# Editing a nanobody against a DUF6566 domain-containing protein

The target is a DUF6566 domain-containing protein from Pseudomonadota, possibly just one domain of it: MASSLQVGKYLISPIIRTLGPDRWSAAVSIRSGRGSMTHDRVMRLQPVFGNRDDAARHATEHGLAWIDAAGAAPMPSLATP

The starting nanobody: QVQLVESGGGLVRTGGSLRLSCAASGSVNSNYLFKWYRQAPGLQREWIATIYGRRKPVYASSVEGRFTGSRENEETVYLYLNNLEPEDTAVYYCEVVNLRTEESYWGQGTQVTVSS

Computed backbone of the complex, before any changes:
Amino acid sequence: MASSLQVGKYLISPIIRTLGPDRWSAAVSIRSGRGSMTHDRVMRLQPVFGNRDDAARHATEHGLAWIDAAGAAPMPSLATP
Amino acid sequence: QVQLVESGGGLVRTGGSLRLSCAASGSVNSNYLFKWYRQAPGLQREWIATIYGRRKPVYASSVEGRFTGSRENEETVYLYLNNLEPEDTAVYYCEVVNLRTEESYWGQGTQVTVSS
Repeated sequence: MASSLQVGKYLISPIIRTLGPDRWSAAVSIRSGRGSMTHDRVMRLQPVFGNRDDAARHATEHGLAWIDAAGAAPMPSLATP
Repeated sequence: QVQLVESGGGLVRTGGSLRLSCAASGSVNSNYLFKWYRQAPGLQREWIATIYGRRKPVYASSVEGRFTGSRENEETVYLYLNNLEPEDTAVYYCEVVNLRTEESYWGQGTQVTVSS
């Protein structure tokens, strides 16, 4: 199972699913907000992957890139809030 | 509209090295993320690297330690292929993704052939 990653106010969660032997698909959930005011963005990713760990790493990194673009400043990742 | 051109492929012996480049045309800026993929005959396209602007690149397990990516500027990325093996023979593709719109663009690929 792929682990979620907290980056500032965002929670990145890879969503990895098998499509058959040695075939894996990836999506990434990026959640922000707290309690009843949460917002969740899910991005489906291409391509199909040959192993689960690469799919998960790719999904996590795509989420990190999205957060960097949303946060504007070209700075290192934020620590936990 | 973004157009991508990969280059730098060729024929090389086992143990050799190549530098691939991916040059984007159009208005590519820091909201764009570059990724490298490859596809060997009869196999699925494989993600191999993601090139961040200010973060370290991330690599697929199959190439970690041998391939190194870098971003020259907002429009151009490189992929250094070292210690090449026949199993690295593939067409190598570059993708650029607009992280705001989720639009992605692909090049036509560059052939890498590694002989024993």

The site centers on a target helix running roughly from D54 to A72. It carries acidic side chains (D54, E61, D68), histidines (H58, H62) and a nonpolar patch (A65, W66, A69). Beside it lie a target strand bearing M43 and a loop bearing P47 and F49. The nanobody meets the helix with its CDR loops, while its framework Y37 and W47 reach the target loop.

All structures and binding outcomes here are computed, not measured. Numbering runs sequentially along each chain rather than by an antibody scheme. Each variant is built from, and compared with, the baseline: the best design so far.

## CDR2 and its neighbors along the helix

T50Y with Y52N, both in CDR2, scores level with the starting design. T50 only grazes target H58, whereas Y50 lies against target H58, E61, H62 and A65 and hydrogen bonds to H62. The shorter N52 still meets target A65 but loses the hydrogen bond to the target E61 backbone, and binder K35 loses its bond to target H62. Gains and losses plausibly cancel, and the baseline stays.

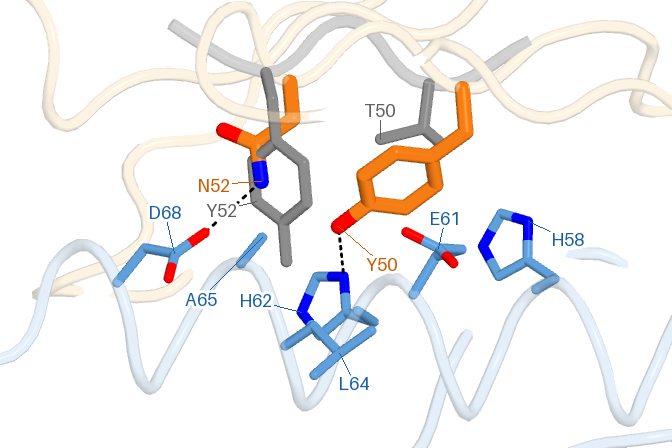
T50Y and Y52N near target H58, E61, H62 and A65, with old side chains gray, new ones orange and target residues blue. Throughout, dashed lines are the polar contacts of just the one model drawn; some don't hold up in repeat predictions, and the text doesn't count them.

R55S with L99D is predicted to diminish binding sharply. In the baseline, R55 of CDR2 forms a salt bridge with target D68, and L99 of CDR3 rests on target H62, A65, W66 and A69. The variant cannot be placed reliably. Removing a charge pair and putting a carboxylate on a mostly nonpolar patch could each be costly.

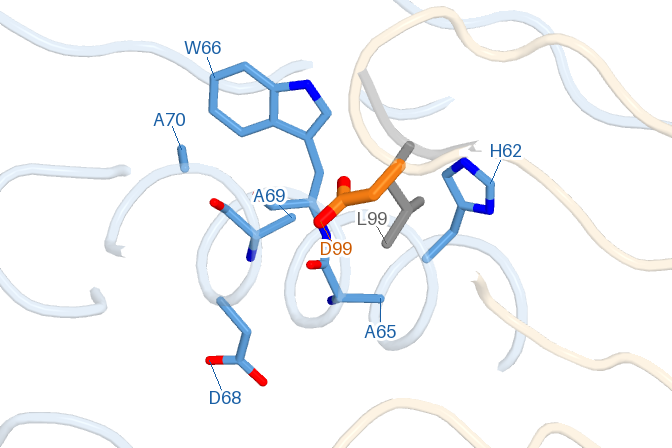
L99D laid onto the earlier pose, beside target H62, A65, W66 and A69.

Y59S, L99D and E102F together score far below the baseline, with no dependable binding geometry. Y59 normally holds target R57 through its backbone, which serine could also do, while E102 pairs with target R41 through a charge that phenylalanine lacks. L99D is the suspect shared with the previous variant, though it is not tested alone.

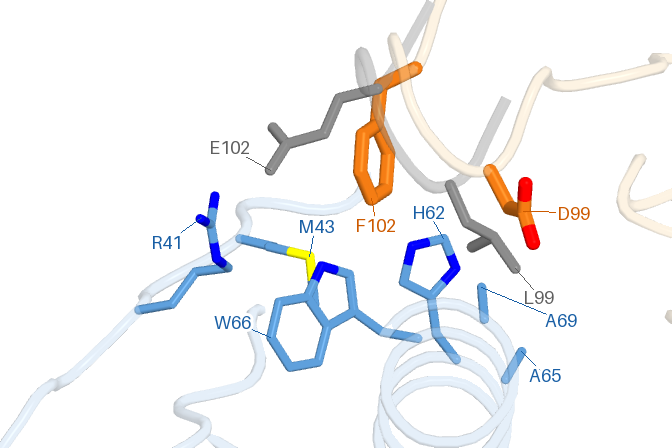
L99D and E102F with target R41, M43, H62 and W66.

With N31S, L33P and V58I, predicted affinity is essentially unchanged. The CDR1 edits give up N31's faint touch on target A69 and L33's packing against target A65. In CDR2, I58 keeps valine's contact with target E61 but not with R57. The CDR1 contacts may matter little, or their loss may be offset.

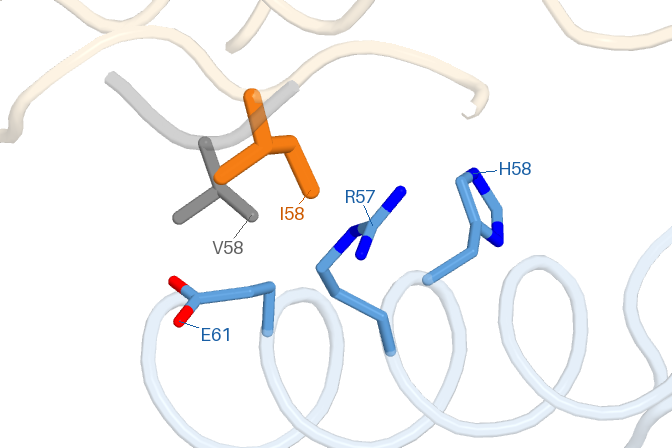
V58I beside target R57, H58 and E61.

L33R plus R55I comes out far behind in the prediction. No trustworthy complex emerges, so only the old contacts offer clues. Arginine brings a long, charged side chain to where L33 meets the small target A65, and isoleucine cannot replace R55's salt bridge to target D68.

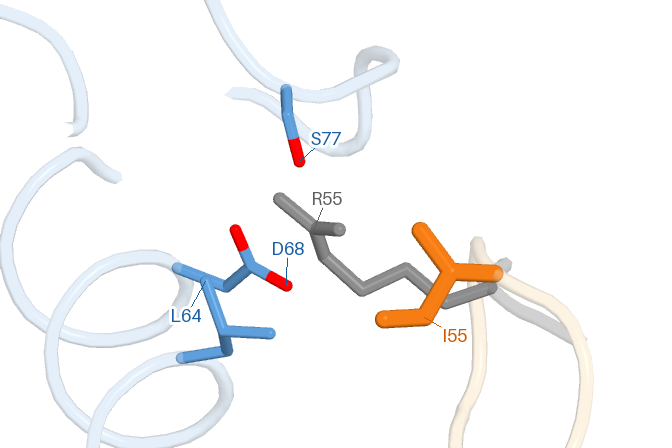
R55I laid onto the earlier pose, near target L64 and D68.

V58I with S104N is predicted to boost binding, and this variant becomes the baseline. I58 again leans on target E61, while CDR3 position 104 has no lasting contact before or after. Binder R55 shifts its packing from target D68 to E61. These contacts do not clearly explain the gain, particularly as V58I also appears in a variant that only ties.

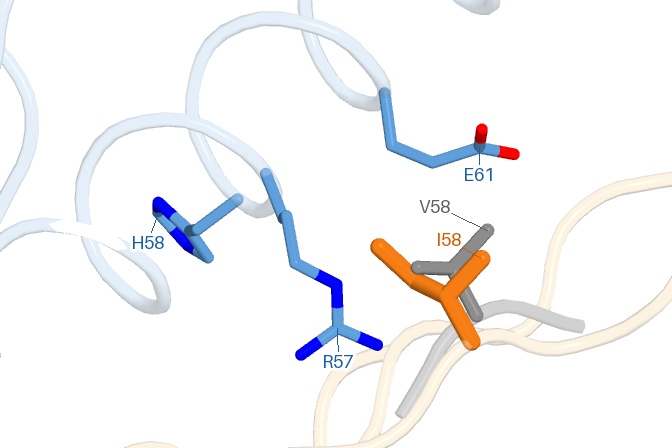
V58I with target R57, H58 and E61.

## CDR2 position 52 and the CDR3 loop

The variant T50Q, Y52R, I58H scores below the new baseline, in which Y52 lies against target A65 and hydrogen bonds to target D68. R52 turns that bond into a salt bridge, and Q50 and H58 of the binder both hydrogen bond to target E61. Meanwhile binder L33, W47 and R55 each lose some packing. The new polar contacts may not repay that loss plus the cost of shedding water.

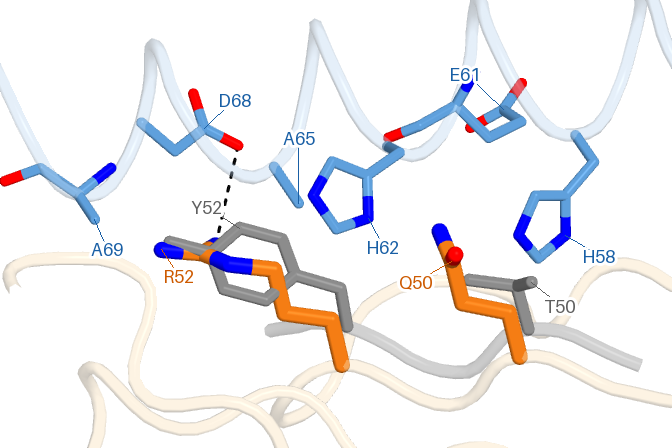
T50Q and Y52R near target E61, A65 and D68.

Predicted affinity is lower with N31P, Y52F and Y59F. P31 gains packing on target A69, and F59 preserves the backbone bond to target R57. F52 stays on target A65 but, lacking a hydroxyl, loses the bond to target D68. That may contribute, as may binder T50 and R55 slipping off target E61.

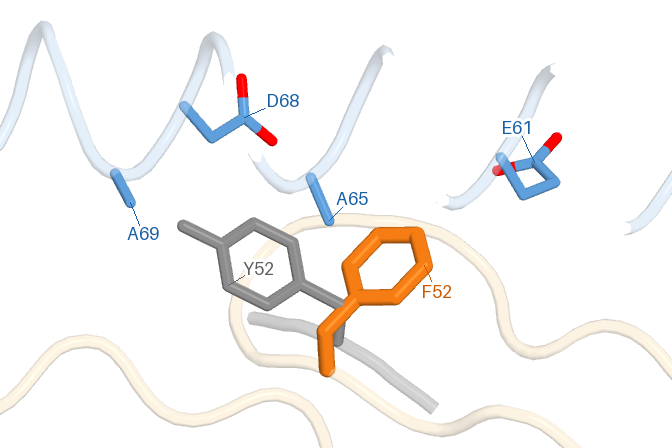
Y52F beside target E61, A65 and D68.

Y52F paired with E102M falls behind the baseline in the prediction. F52 sits against target E61 and A65 without the D68 bond. M102 still touches target M43 but gives up the salt bridge to target R41, and binder K35 loses its hydrogen bonds to target H58 and H62. The polar losses apparently outweigh the gains, which include a bond from binder T50 to target H58.

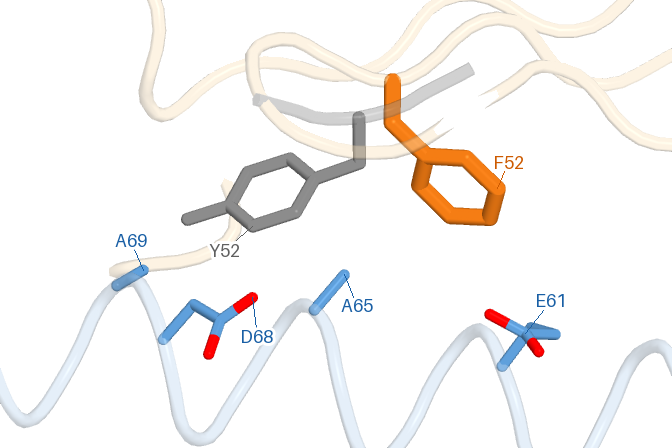
Y52F with target E61, A65, D68 and A69.

Y52F, R100F and E102M together come out ahead in the prediction, and all are carried forward. R100 hydrogen bonds to the target A69 backbone and touches target M75, whereas F100 settles onto target W66, A69 and A70. F52 again meets target E61 and A65, and M102 reaches target H62 as well as M43. Only R100F separates this variant from the previous one, so it earns the credit in this setting. An aromatic ring probably suits a patch of tryptophan and alanines because it covers nonpolar surface without burying a charge.

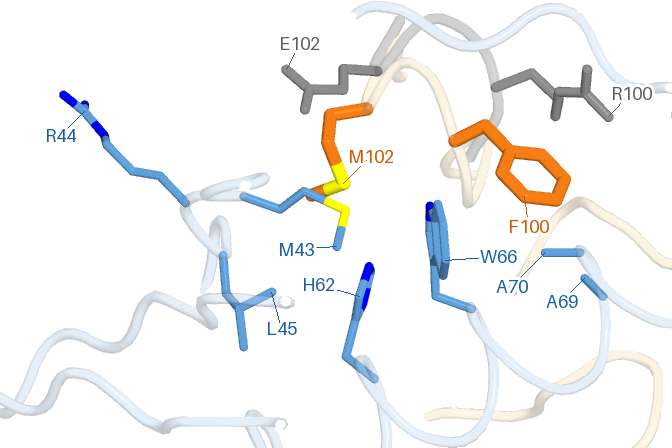
R100F and E102M near target M43, H62, W66, A69 and A70, with the old binder laid onto the new pose.

## The acids and histidines of the target helix

I58E with N104T is predicted to diminish binding. I58 lies against target H58 and E61. Glutamate there gains a salt bridge to target R57 but sits close to the like charge of target E61. The pose shifts, and binder W47 loses target F49. Position 104 gives up only a glancing contact with target Q46, so repulsion at 58 is the likelier cause.

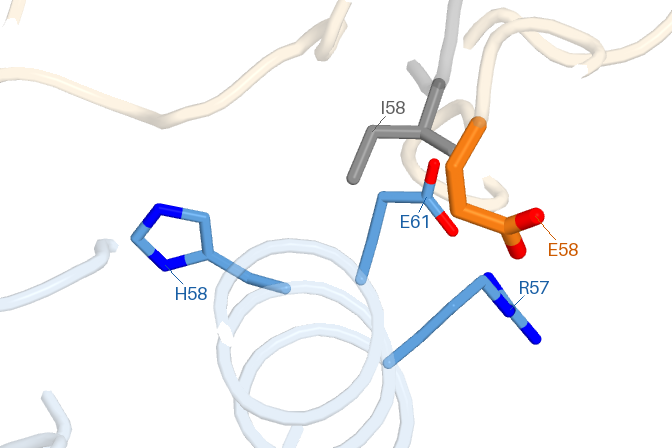
I58E among target R57, H58 and E61.

L33H and I58L leave the prediction about where it is, and neither is kept. Position 33 only brushes target H62 with either side chain. L58 covers target H58 and E61 just as isoleucine does, suggesting that either aliphatic shape fits.

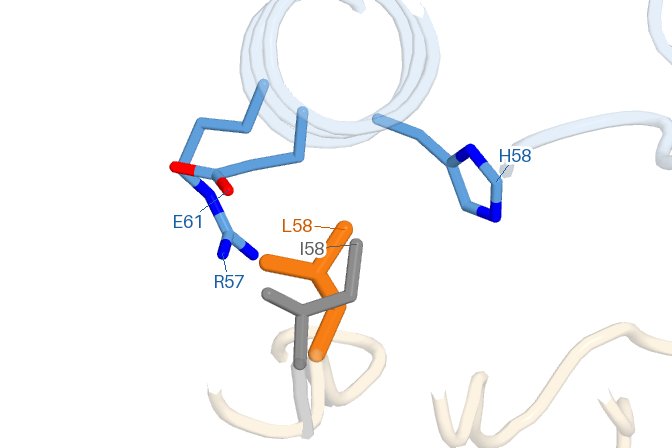
I58L next to target R57, H58 and E61.

For K35L, R55L and F100Y, predicted affinity is far lower, and no reliable pose is found. In this baseline K35 is barely engaged, but R55 forms salt bridges with target E61 and D68 while lying along target L64 and A65. Leucine cannot pair with those acids. Y100 also brings a hydroxyl to the nonpolar patch, so the blame may be shared.

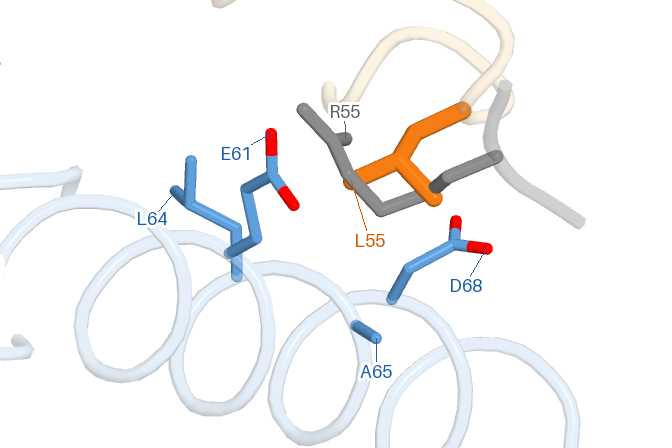
R55L with target E61, L64, A65 and D68.

F52I combined with R55F scores far below the baseline. I52 retains the packing against target E61 and A65. F55 merely rests on target D68, without the salt bridges or the contacts with target L64 and A65. The missing positive charge is the natural explanation, although the smaller side chain at 52 could also matter.

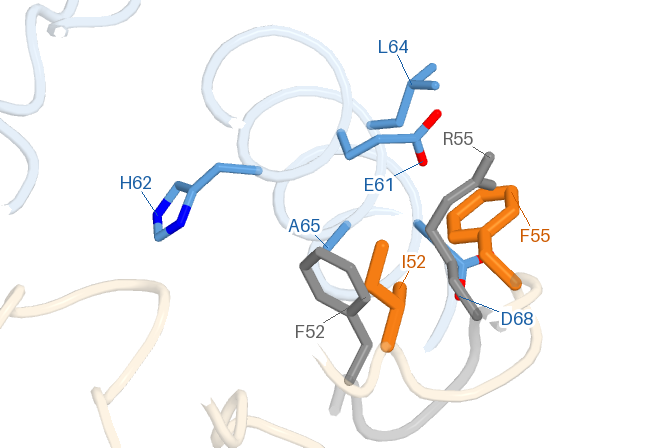
F52I and R55F near target E61, L64, A65 and D68.

K35R and T50H come out behind in the prediction. Where K35 of CDR1 hardly reaches the target, R35 meets target P47 and hydrogen bonds to target H58 and H62. H50 keeps threonine's bond to target H58 and spreads onto target E61 and H62. However, binder F52 loses target E61, and binder R55 loses target A65. The larger polar groups may crowd their neighbors or be expensive to bury.

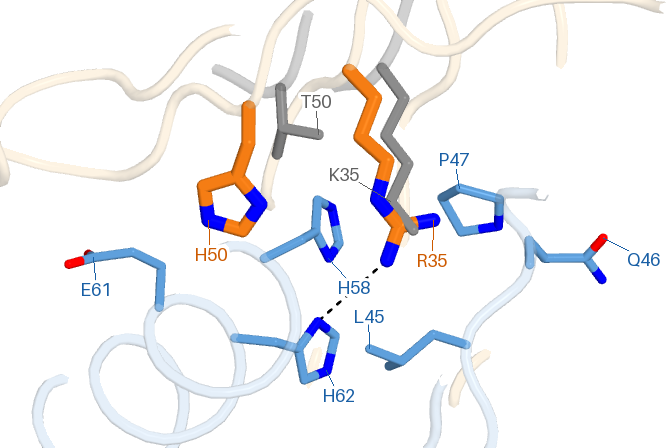
K35R and T50H beside target P47, H58, E61 and H62.

R55H, I58Y and F100I are predicted to diminish binding greatly, and the variant's placement is uncertain. Histidine is shorter than arginine and mostly neutral, so it is probably a poor partner for target E61 and D68. Tyrosine adds bulk by target H58, and isoleucine removes the ring from target W66. Their effects cannot be separated.

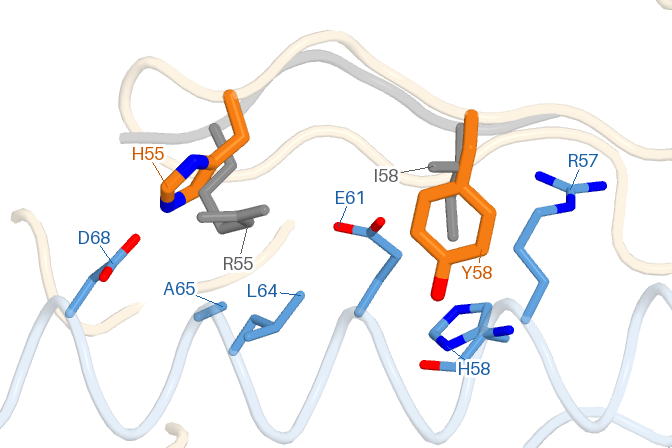
R55H and I58Y laid onto the earlier pose, near target H58, E61 and D68.

## CDR1 and the rim of the site

K35T with G53S scores above the baseline and replaces it. K35 skims target Q46, P47 and H58, while T35 skims only P47. CDR2 position 53 makes no stable contact either way, so the contacts leave the gain unexplained. Removing a poorly paired charge may help, or serine may stiffen the loop.

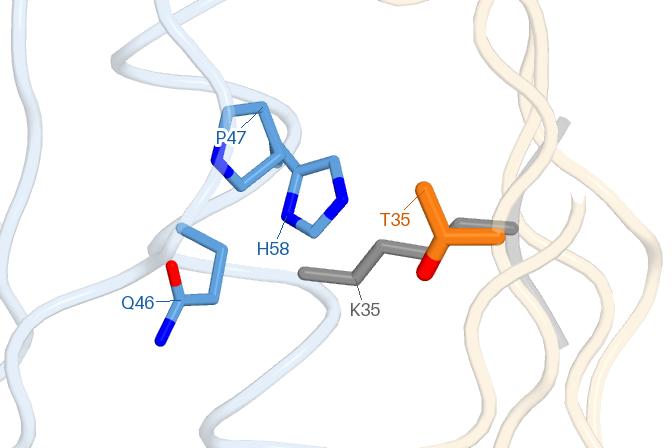
K35T with target Q46, P47 and H58.

L33V plus R54Y scores about even with the baseline and is not carried forward. V33 loses a marginal contact with target H62. R54 only grazes target D68 and A72, and Y54 grazes D68 alone. Unlike its CDR2 neighbor R55, this arginine appears dispensable.

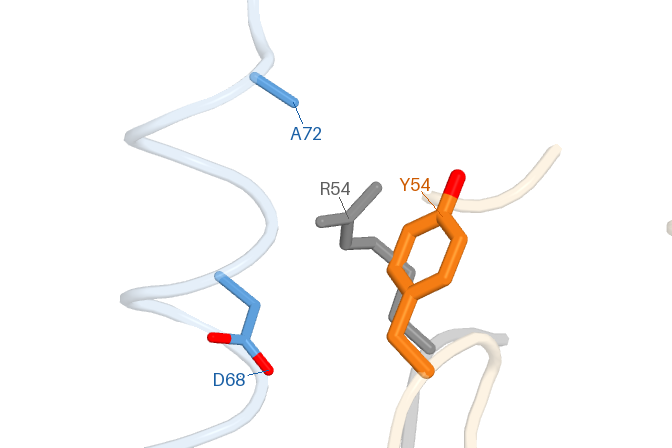
R54Y beside target D68 and A72.

With F52Y and F100K, predicted affinity is lower. Y52 meets target E61 and A65 as phenylalanine does. K100, however, leaves target W66, A69 and A70 and makes only slight contact with target R41. Uncovering that patch is the likely cost, consistent with the earlier gain from R100F.

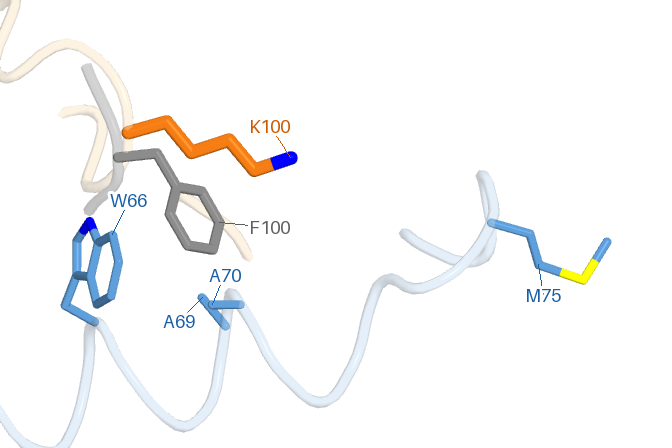
F100K near target W66, A69, A70 and M75.

## The whole interface

The best design overall carries K35T, Y52F, G53S, V58I, R100F, E102M and S104N. It scores far above the start, and its interface is predicted with confidence.

Its sequence: QVQLVESGGGLVRTGGSLRLSCAASGSVNSNYLFTWYRQAPGLQREWIATIFSRRKPIYASSVEGRFTGSRENEETVYLYLNNLEPEDTAVYYCEVVNLFTMENYWGQGTQVTVSS

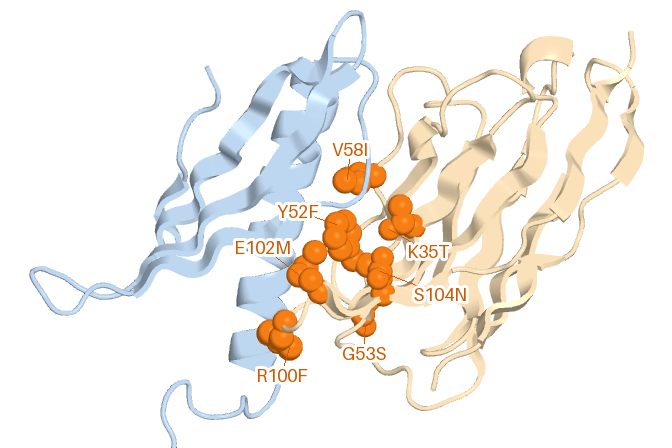
The final complex, with the target pale blue, the binder pale orange and side chains that differ from the start as orange spheres.

The predictions favor a binder that covers the nonpolar face of the target helix and pairs a charge with its acids. In CDR3, that means leucine at 99 on target H62 and A65, and phenylalanine at 100 on target W66, A69 and A70. In CDR2, it means arginine at 55 between target E61 and D68. Every variant that replaces it falls far behind, though always alongside other edits.

Around these, the predictions favor an aromatic ring at binder position 52, isoleucine or leucine at 58, and a small threonine at 35 and 50. Methionine at 102 fits against target M43, L45 and H62 when F100 is present. Binder Y37, W47 and S61, which cover target P47, F49 and D54 between them, are never edited, so their preferences are untested. Binder positions 33 and 54 tolerate some variation.

The edits to avoid, on these predictions, are those that put a charge at binder position 99 or 100, remove R55, or place an acid at 58 beside target E61. Larger polar side chains facing the middle of the helix also bring no predicted gain in these variants, even when they add hydrogen bonds.